Biochemist: The target is the sensory transduction regulator from Moraxella cuniculi.

Target sequence: MKLLSKLKNLFSKNHQTATDEPAPISRQIMHYLDARKWQYEYHPANNEQALHELHHISLNLTDRQREWTCIFRINEKNQLVGLFAILPDIVPHSHFAPMIMAIANANRGVDFGSIEFSPADGIIHAKLSFDVEFAPLTDRLLDCYLHAATTLSELAQNLYDEVMNESEPSPILLDYLHYNDLTATDDGKQDSFFVPTEQYQ

Starting minibinder: EEEEEEELEEIEEEIRELKKKFRELVKELVILQDELEELLETGDGDDEEIEDLKEEIEELREELREIEKKIQKARKKEAKLREKGR

The predicted pose of the binder on its target:
Amino acid sequence: MKLLSKLKNLFSKNHQTATDEPAPISRQIMHYLDARKWQYEYHPANNEQALHELHHISLNLTDRQREWTCIFRINEKNQLVGLFAILPDIVPHSHFAPMIMAIANANRGVDFGSIEFSPADGIIHAKLSFDVEFAPLTDRLLDCYLHAATTLSELAQNLYDEVMNESEPSPILLDYLHYNDLTATDDGKQDSFFVPTEQYQ
Amino acid sequence: EEEEEEELEEIEEEIRELKKKFRELVKELVILQDELEELLETGDGDDEEIEDLKEEIEELREELREIEKKIQKARKKEAKLREKGR
């Protein structure tokens, strides 16, 4: 019995496949994109001793009206994924304050992800962050995350257009607020998974 | 006129090329920003490497701002031509 353990130890040097492969999360995302024949660029981590082992997968998306950049930022060591949808517009400095106010107000109605603004460059992006340590990514989850990022980027684009034109918030923003406020009466939802067992009334 | 439609086509092509450049530069910007943050967190980068990276990031930001200015200028020119063509 213990002799076979010694033999397995010798053949455990075949761990070379694990050390030579791209990080598993990055590979899963690339397989997902490959299956859809979407073109992307993969930038592996630059420094193997890096604290986070950050990989980037970038692609351009379009929906006939808009083109935007989508980036997966993959922290392989901590099993964290950031998904960014970046607007192709820059906010001029004269509009920073109203843009920040519009974004802050809109984010109150967002259940998943956020719209972020960079004062260093005036760039707006939608961001989703998710932890894959406890649950592996599936194609269905990636579908949902990309859809959510796209929807948030659409909201961000509408906010940008309205701020640059000094208009009222759009009906899409109001729909997001109503959706995120979700009345408990949406019966399709079995949402009380975590209730206080002793405090139920 | 046919000349005005040809000029509109040229302007639209210019905007498409500028937006394509914008998207490529923003990808590079994100990657460089993450590399800088990693160097700062680990403390392994020397001062020259950190400053070179900061300079490259700022050059990208300037280039992105110039591209946006060109796009806005081209869109104004496009709008004037479309108004004239009616």
């Amino acid at each position: 019995m213990k002799l076979l353990s010694k033999l397995k130890n010798l053949f455990s040097k075949n761990h070379q496949t694990a050390t030579d492969e791209p990080a598993p999360i990055s590979r899963q995302i690339m397989h997902y994109l490959d299956a859809r024949k979407w073109q992307y660029e993969y930038h592996p981590a630059n420094n193997e001793q890096a604290l986070h082992e950050l990989h980037h997968i970038s692609l351009n998306l379009t929906d006939r009206q808009r083109e935007w950049t989508c980036i997966f930022r993959i922290n392989e060591k901590n099993q964290l994924v950031g998904l960014f949808a970046i607007l192709p517009d820059i906010v001029p400095h004269s509009h920073f304050a109203p843009m920040i106010m519009a974004i802050a107000n809109a984010n109150r109605g967002v259940d998943f992800g956020s719209i972020e603004f960079s004062p260093a460059d005036g760039i707006i992006h939608a961001k989703l962050s998710f932890d894959v340590e406890f649950a592996p990514l599936t194609d269905r989850l990636l579908d949902c995350y990309l859809h959510a990022a796209t929807t948030l980027s659409e909201l961000a684009q509408n906010l940008y257009d309205e701020v640059m034109n000094e208009s009222e918030p759009s009906p899409i923003l109001l729909d997001y607020l109503h959706y995120n406020d979700l009345t408990a009466t949406d019966d399709g939802k079995q949402d009380s998974f975590f209730v206080p067992t002793e405090q139920y009334q | 006129e046919e000349e005005e439609e040809e000029e509109l086509e040229e302007i639209e092509e210019e905007i498409r090329e500028l937006k394509k450049k914008f998207r490529e530069l923003v990808k590079e910007l994100v990657i460089l920003q993450d590399e800088l943050e990693e160097l700062l967190e680990t403390g392994d980068g020397d001062d020259e490497e950190i400053e070179d990276l900061k300079e490259e990031i700022e050059e990208l930001r300037e280039e992105l701002r110039e591209i946006e200015k060109k796009i806005q200028k081209a869109r104004k020119k496009e709008a004037k031509l479309r108004e004239k063509g009616r």

Structural biologist: All the structures and binding effects here are computed, and none is measured.

Biochemist: What happens with Glu24Leu and Arg61Lys in the binder?

Structural biologist: The pair is expected to reduce affinity, so the starting design remains our reference. In the first helix, Leu24 removes a negative charge near the target's Glu41 but finds no lasting partner. In the second, Lys61 still touches the target's Asp121, without arginine's salt bridge or its contact with Ala120. Either change could be responsible.

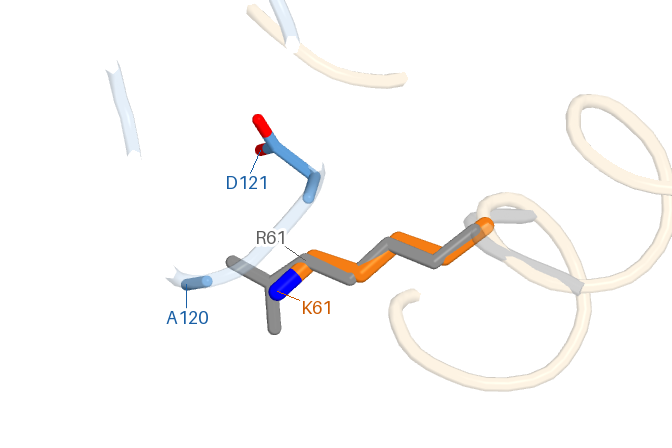
Arg61Lys beside target Ala120 and Asp121, with the old side chain gray, the new one orange and target residues blue. These views use one predicted model apiece and draw its polar contacts as dashes; the discussion ignores those that don't recur across predictions.

Biochemist: How about Arg23Tyr, Glu24Asp and Asp34Gly?

Structural biologist: Expected affinity falls, so they are dropped. Tyr23 trades a salt bridge with the target's Glu67 for a hydrogen bond to its backbone, and Asp24 has no stable contact. Gly34 gives up aspartate's hydrogen bond to target His56 and salt bridge to Arg73, and the binder shifts position. Losing charge pairs at two points along the first helix may loosen its hold.

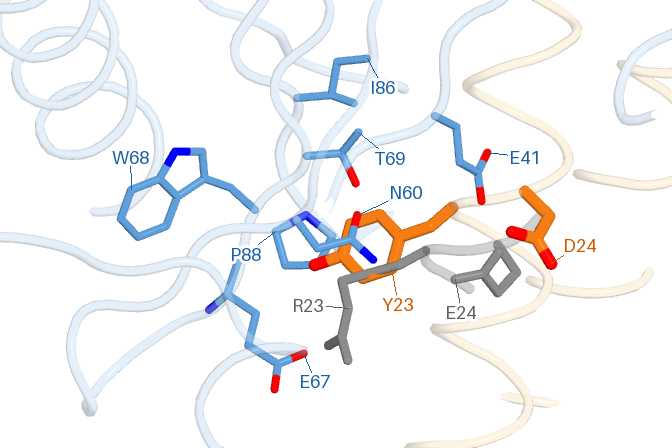
Arg23Tyr and Glu24Asp with target Glu41, Asn60, Glu67 and Pro88.

Biochemist: And Lys27Ile, Ile31Ser and Glu38Ile?

Structural biologist: These too are expected to reduce affinity and are left behind. Ile27 reaches the target's Ile71 but loses a hydrogen bond to Asn60. Where Ile31 rests against target His43 and His56, the small serine only grazes His56. Ile38 touches target His52 and Leu54, but cannot replace glutamate's hydrogen bonds to the loop backbone at Leu51 and His52. The new nonpolar contacts apparently fail to compensate.

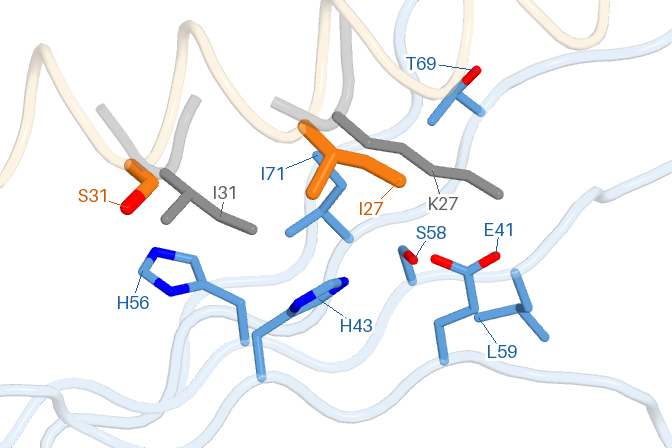
Lys27Ile and Ile31Ser with target His43, His56, Ser58 and Ile71.

Biochemist: What comes of Arg23Lys, Glu24Ala, Val26Arg and Ile31Ala?

Structural biologist: They are expected to reduce affinity sharply, and we keep the reference. The binder cannot be placed reliably, so I can only reason from the old contacts. Val26 lies against the target's strand residues Thr69 and Ile86, where a long, charged arginine might fit poorly. Ala31 offers less surface to the target's histidines, and the Arg23 salt bridge is also at stake.

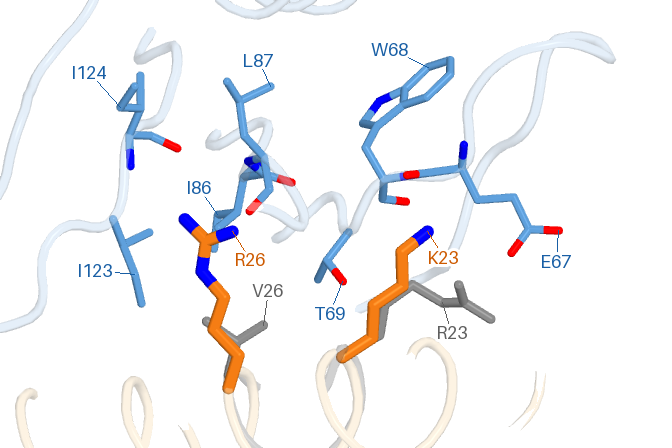
Val26Arg and Arg23Lys laid onto the reference's pose, near target Glu67, Thr69 and Ile86.

Biochemist: What about Asp34Tyr, Glu41His and Glu68Ile?

Structural biologist: A large loss of affinity is expected, and they are discarded. Again there is no trustworthy arrangement of the complex. In the reference, Asp34 pairs with the target's Arg73, the binder's Glu41 hydrogen-bonds to target His52, and Glu68 touches target Ile90. A bulky, neutral tyrosine at 34 is one plausible cause, though this step cannot single it out.

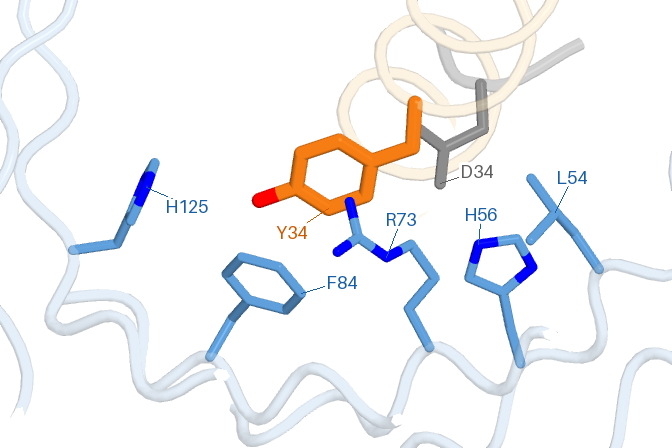
Asp34Tyr with target Leu54, His56 and Arg73.

Biochemist: How do Leu32Ser and Gln33Lys fare?

Structural biologist: Together they are expected to enhance affinity, and this becomes the reference. Both lie in the first helix. Gln33 only brushes the target's Asp121, whereas the positively charged lysine forms a salt bridge with it. That is the likelier explanation, since neither leucine nor serine at 32 holds a contact with the target here.

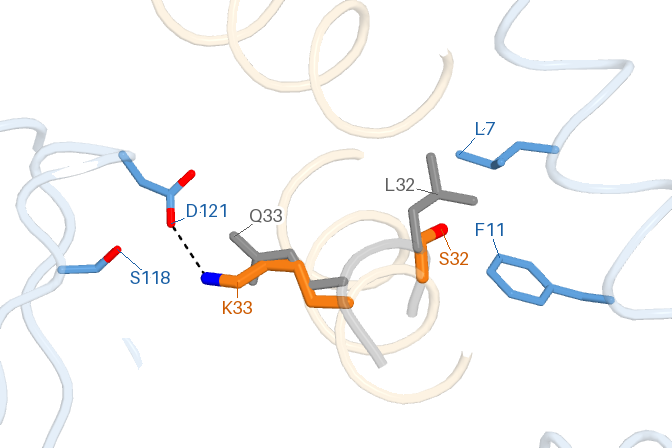
Gln33Lys and Leu32Ser with target Leu7, Phe11 and Asp121.

Biochemist: Building on that, what do Glu28Tyr, Val30Phe, Asp52Glu and Gln72Lys do?

Structural biologist: Expected affinity rises, and all four carry forward. Val30 touches only the target's Ile71, while phenylalanine spans His56, Ile71, Phe84 and Ile86, probably filling this largely nonpolar strand surface better. Tyr28 adds contact with Lys8 in the target's N-terminal helix. In the binder's second helix, Glu52 has no partner and Lys72 only skims target Ile90 and Met164. The binder's Lys27 also leaves target Asn60 and Thr69 for a salt bridge with Glu41.

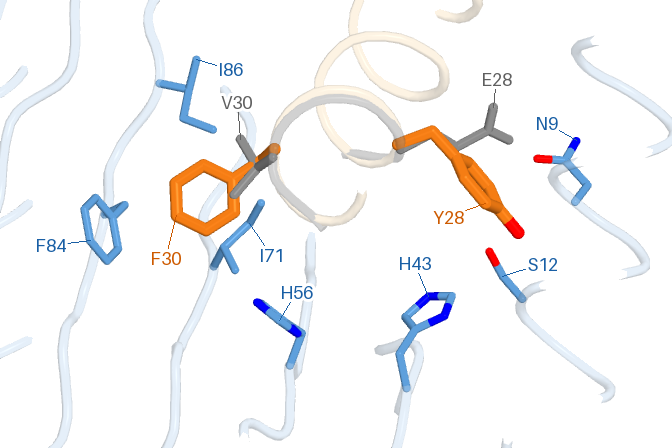
Val30Phe and Glu28Tyr with target His56, Ile71, Phe84 and Ile86.

Biochemist: Suppose we make Phe30Leu, Glu38Arg, Glu59Tyr and Leu60Phe?

Structural biologist: That set is expected to reduce affinity, so the reference stands. Leu30 keeps the target's Ile71 and Phe84 but loses His56 and Ile86. Arg38 lies along the target's loop from Leu51 to Glu53 without glutamate's backbone hydrogen bonds. Positions 59 and 60 make no lasting target contact before or after, which points toward the other two changes.

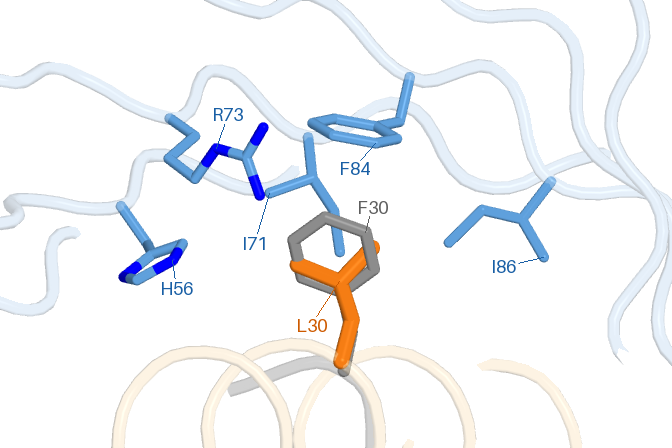
Phe30Leu with target His56, Ile71, Phe84 and Ile86.

Biochemist: What is the effect of Glu35Lys and Glu41Leu?

Structural biologist: Expected affinity is essentially unchanged, and neither is kept. Position 35, unpartnered in the reference, now reaches the target's Asn14. Leu41 loses the hydrogen bond to target His52, while the binder's Glu56 picks up target Leu7 and Leu10. The gains and losses may simply cancel.

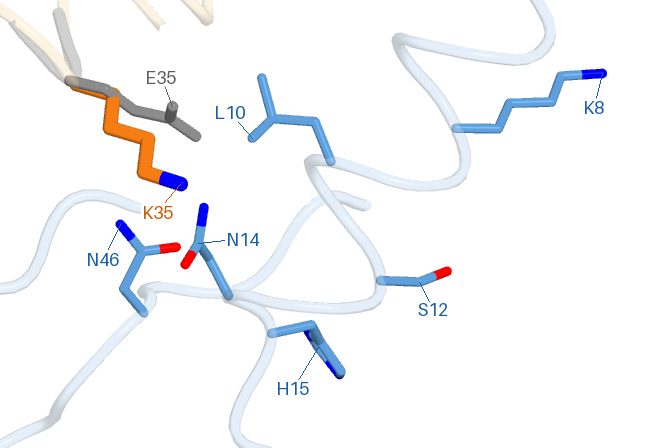
Glu35Lys near target Asn14 and Asn46.

Biochemist: And Phe30Trp with Ser32Pro and Leu60Val?

Structural biologist: The combination is expected to reduce affinity and is set aside. Trp30 retains the target's Ile71, Phe84 and Ile86, exchanging His56 for His125. Pro32 gains target Phe11, and Val60 grazes Leu7. These contacts do not explain the drop. Proline lacks the backbone hydrogen a helix needs and may distort it, so we cannot conclude that tryptophan is too large.

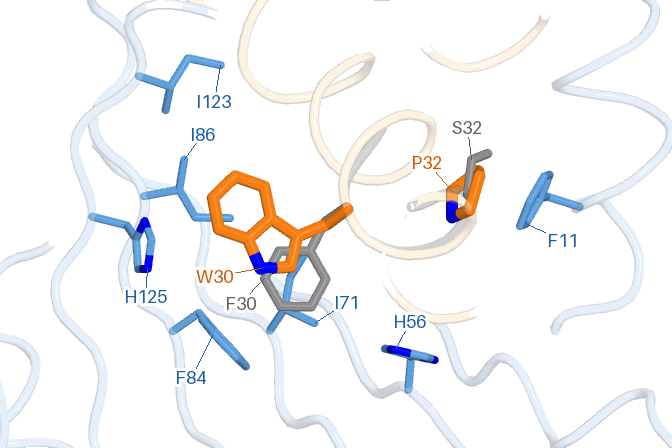
Phe30Trp and Ser32Pro with target Phe11, His56, Phe84 and His125.

Biochemist: Where do Arg23Asn, Tyr28His, Leu29Arg and Ile31Tyr take us?

Structural biologist: To lower expected affinity, so none carries forward. Asn23 hydrogen-bonds to the target's Thr69 but gives up the Glu67 salt bridge, and His28 loses target Lys8. Tyr31 adds a hydrogen bond to target Ser58. Arg29 gains a salt bridge to target Asp121, but the binder moves and its Arg61 loses its own bridge to that residue. The new polar links seem not to cover the losses.

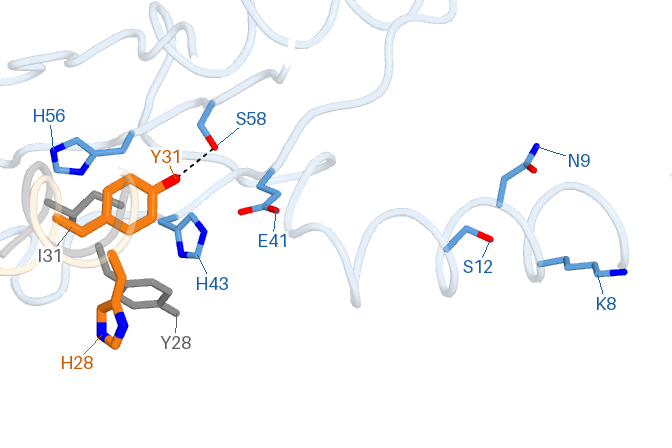
Ile31Tyr and Tyr28His with target Lys8, His43, His56 and Ser58.

Biochemist: What about Arg23Glu, Glu55Ser and Arg61His?

Structural biologist: They are expected to reduce affinity, and the reference holds. Glu23 puts a negative charge beside the target's Glu67, replacing a salt bridge with likely repulsion. His61 touches target Asp121 without a salt bridge, and position 55 stays out of contact. Each replacement of Arg23 so far accompanies a predicted loss, though always alongside other changes.

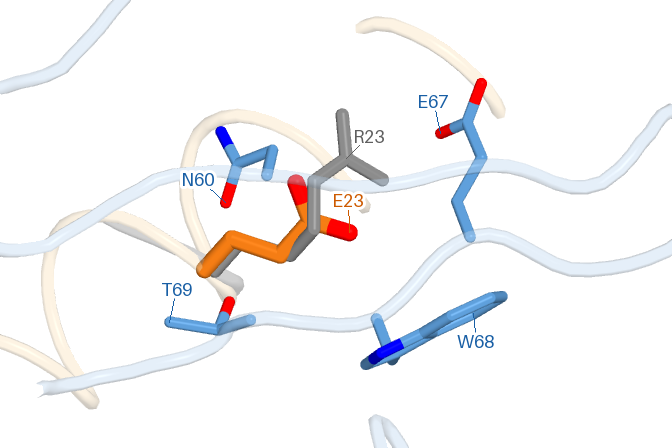
Arg23Glu with target Asn60, Glu67 and Trp68.

Biochemist: How does the design respond to Glu14Lys and Glu56Ile?

Structural biologist: No real shift in affinity is expected, and we keep neither. Position 14 has no target partner with either charge. Ile56, in the second helix, gains contact with the target's Lys6, but the binder's Tyr28 loses Lys8, perhaps an even trade along the target's N-terminal helix.

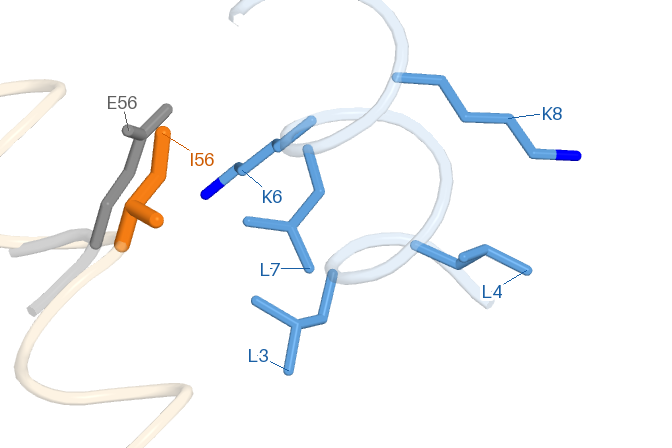
Glu56Ile with target Leu3, Lys6 and Leu7.

Biochemist: And Ile31Leu, Arg61Glu and Glu63Gln?

Structural biologist: Expected affinity stays about level, so the reference is unchanged. Leu31 keeps the target's His43 and His56 and adds Phe11, while Gln63 just brushes target Leu3. Glu61 replaces the salt bridge to target Asp121 with a like-charge encounter. That bridge therefore looks dispensable here, although leucine's extra contact may be masking a cost.

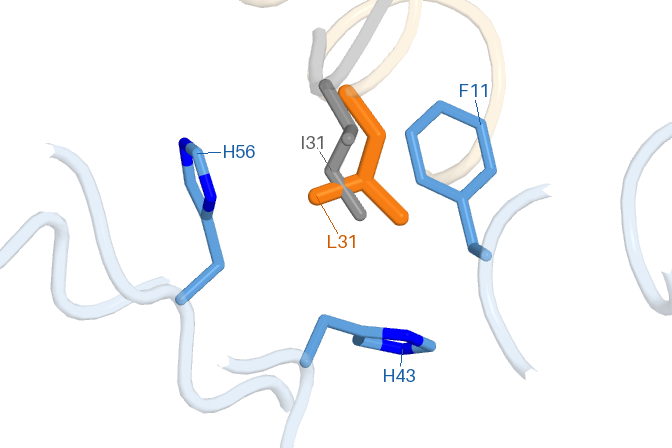
Ile31Leu with target Phe11, His43 and His56.

Biochemist: What do Lys27Phe and Lys33Arg bring?

Structural biologist: They are expected to leave affinity much as it is, and are not retained. Phe27 spreads over the target's strands, including His43, His56, Ile57 and Ile71, but forfeits the salt bridge to Glu41. The binder's Phe30 also loses His56, so the two rings may compete for that surface. Arg33 preserves lysine's salt bridge to target Asp121.

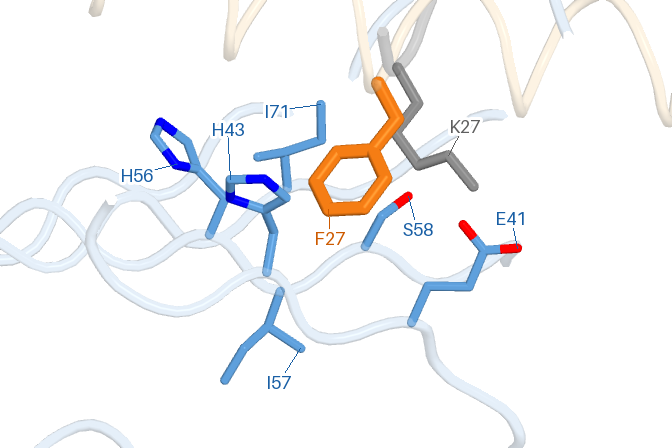
Lys27Phe with target Glu41, His43, His56 and Ile71.

Biochemist: How about Val26Thr and Arg86Gln?

Structural biologist: Little difference in affinity is expected, and the reference stays. Threonine is shaped much like valine, which may explain why it is tolerated: it keeps the target's Ile86, although it loses Thr69. Position 86, at the binder's end, has no stable target contact either way.

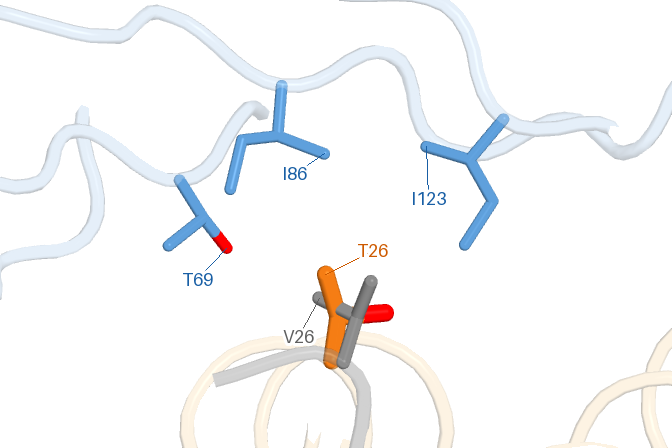
Val26Thr with target Thr69, Ile86 and Ile123.

Biochemist: What happens with Ile31Leu, Glu68Asp and Arg75Lys?

Structural biologist: This step is expected to enhance affinity, and all three are kept. Leu31 again adds the target's Phe11 to the two histidines. In the second helix, Asp68 gains a hydrogen bond to the backbone of target Ile90, though it remains near the like-charged Asp89. Lys75 loses arginine's faint contact with Asp89, and the binder's Glu52 now pairs with target Lys6. Leu31 and Asp68 are plausible contributors, but neither is isolated.

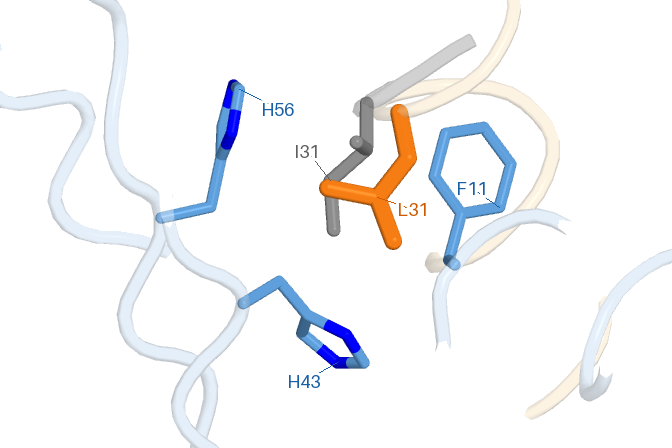
Ile31Leu against target Phe11, His43 and His56.

Biochemist: Which design is best overall?

Structural biologist: This latest reference, which has a confidently modelled interface and is expected to enhance affinity greatly over the start. It carries Glu28Tyr, Val30Phe, Ile31Leu, Leu32Ser, Gln33Lys, Asp52Glu, Glu68Asp, Gln72Lys and Arg75Lys.

Final sequence: EEEEEEELEEIEEEIRELKKKFRELVKYLFLSKDELEELLETGDGDDEEIEELKEEIEELREELREIDKKIKKAKKKEAKLREKGR

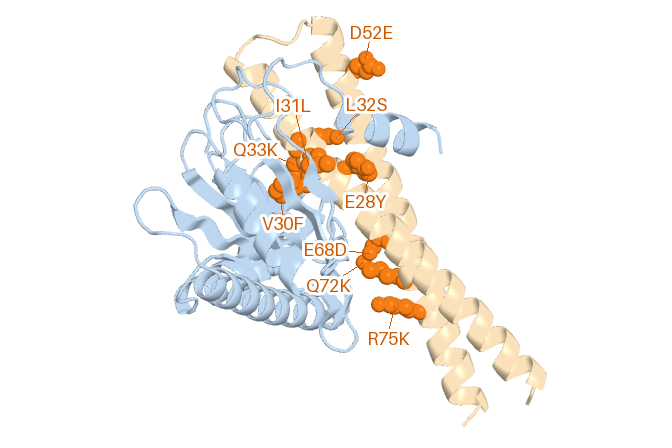
The whole final complex, with the target pale blue, the binder pale orange and side chains that differ from the start as orange spheres.

Biochemist: So what does this target want from a binder?

Structural biologist: The predictions favor a first helix with a nonpolar center and well-placed charges around it, though grouped changes make each preference an inference. The center has phenylalanine at 30 over the target's Ile71 and Phe84, leucine at 31 between its histidines and Phe11, and a compact valine or threonine at 26. Tyr28 lies along the target's N-terminal helix.

Around these, the predictions favor Arg23 for target Glu67, lysine or arginine at 33 for Asp121, Asp34 for His56 and Arg73, and Glu38 for the backbone of Leu51 and His52. The second helix supports them, with Asp68 and Lys72 bonding to the backbone of target Ile90, and Glu52 and Glu56 pairing with Lys6. Binder positions 27, 35, 41 and 61 look more tolerant.

The predictions argue against replacing Arg23, Asp34 or Glu38, shrinking 30 or 31, putting arginine at 26, or introducing proline into the middle of the first helix.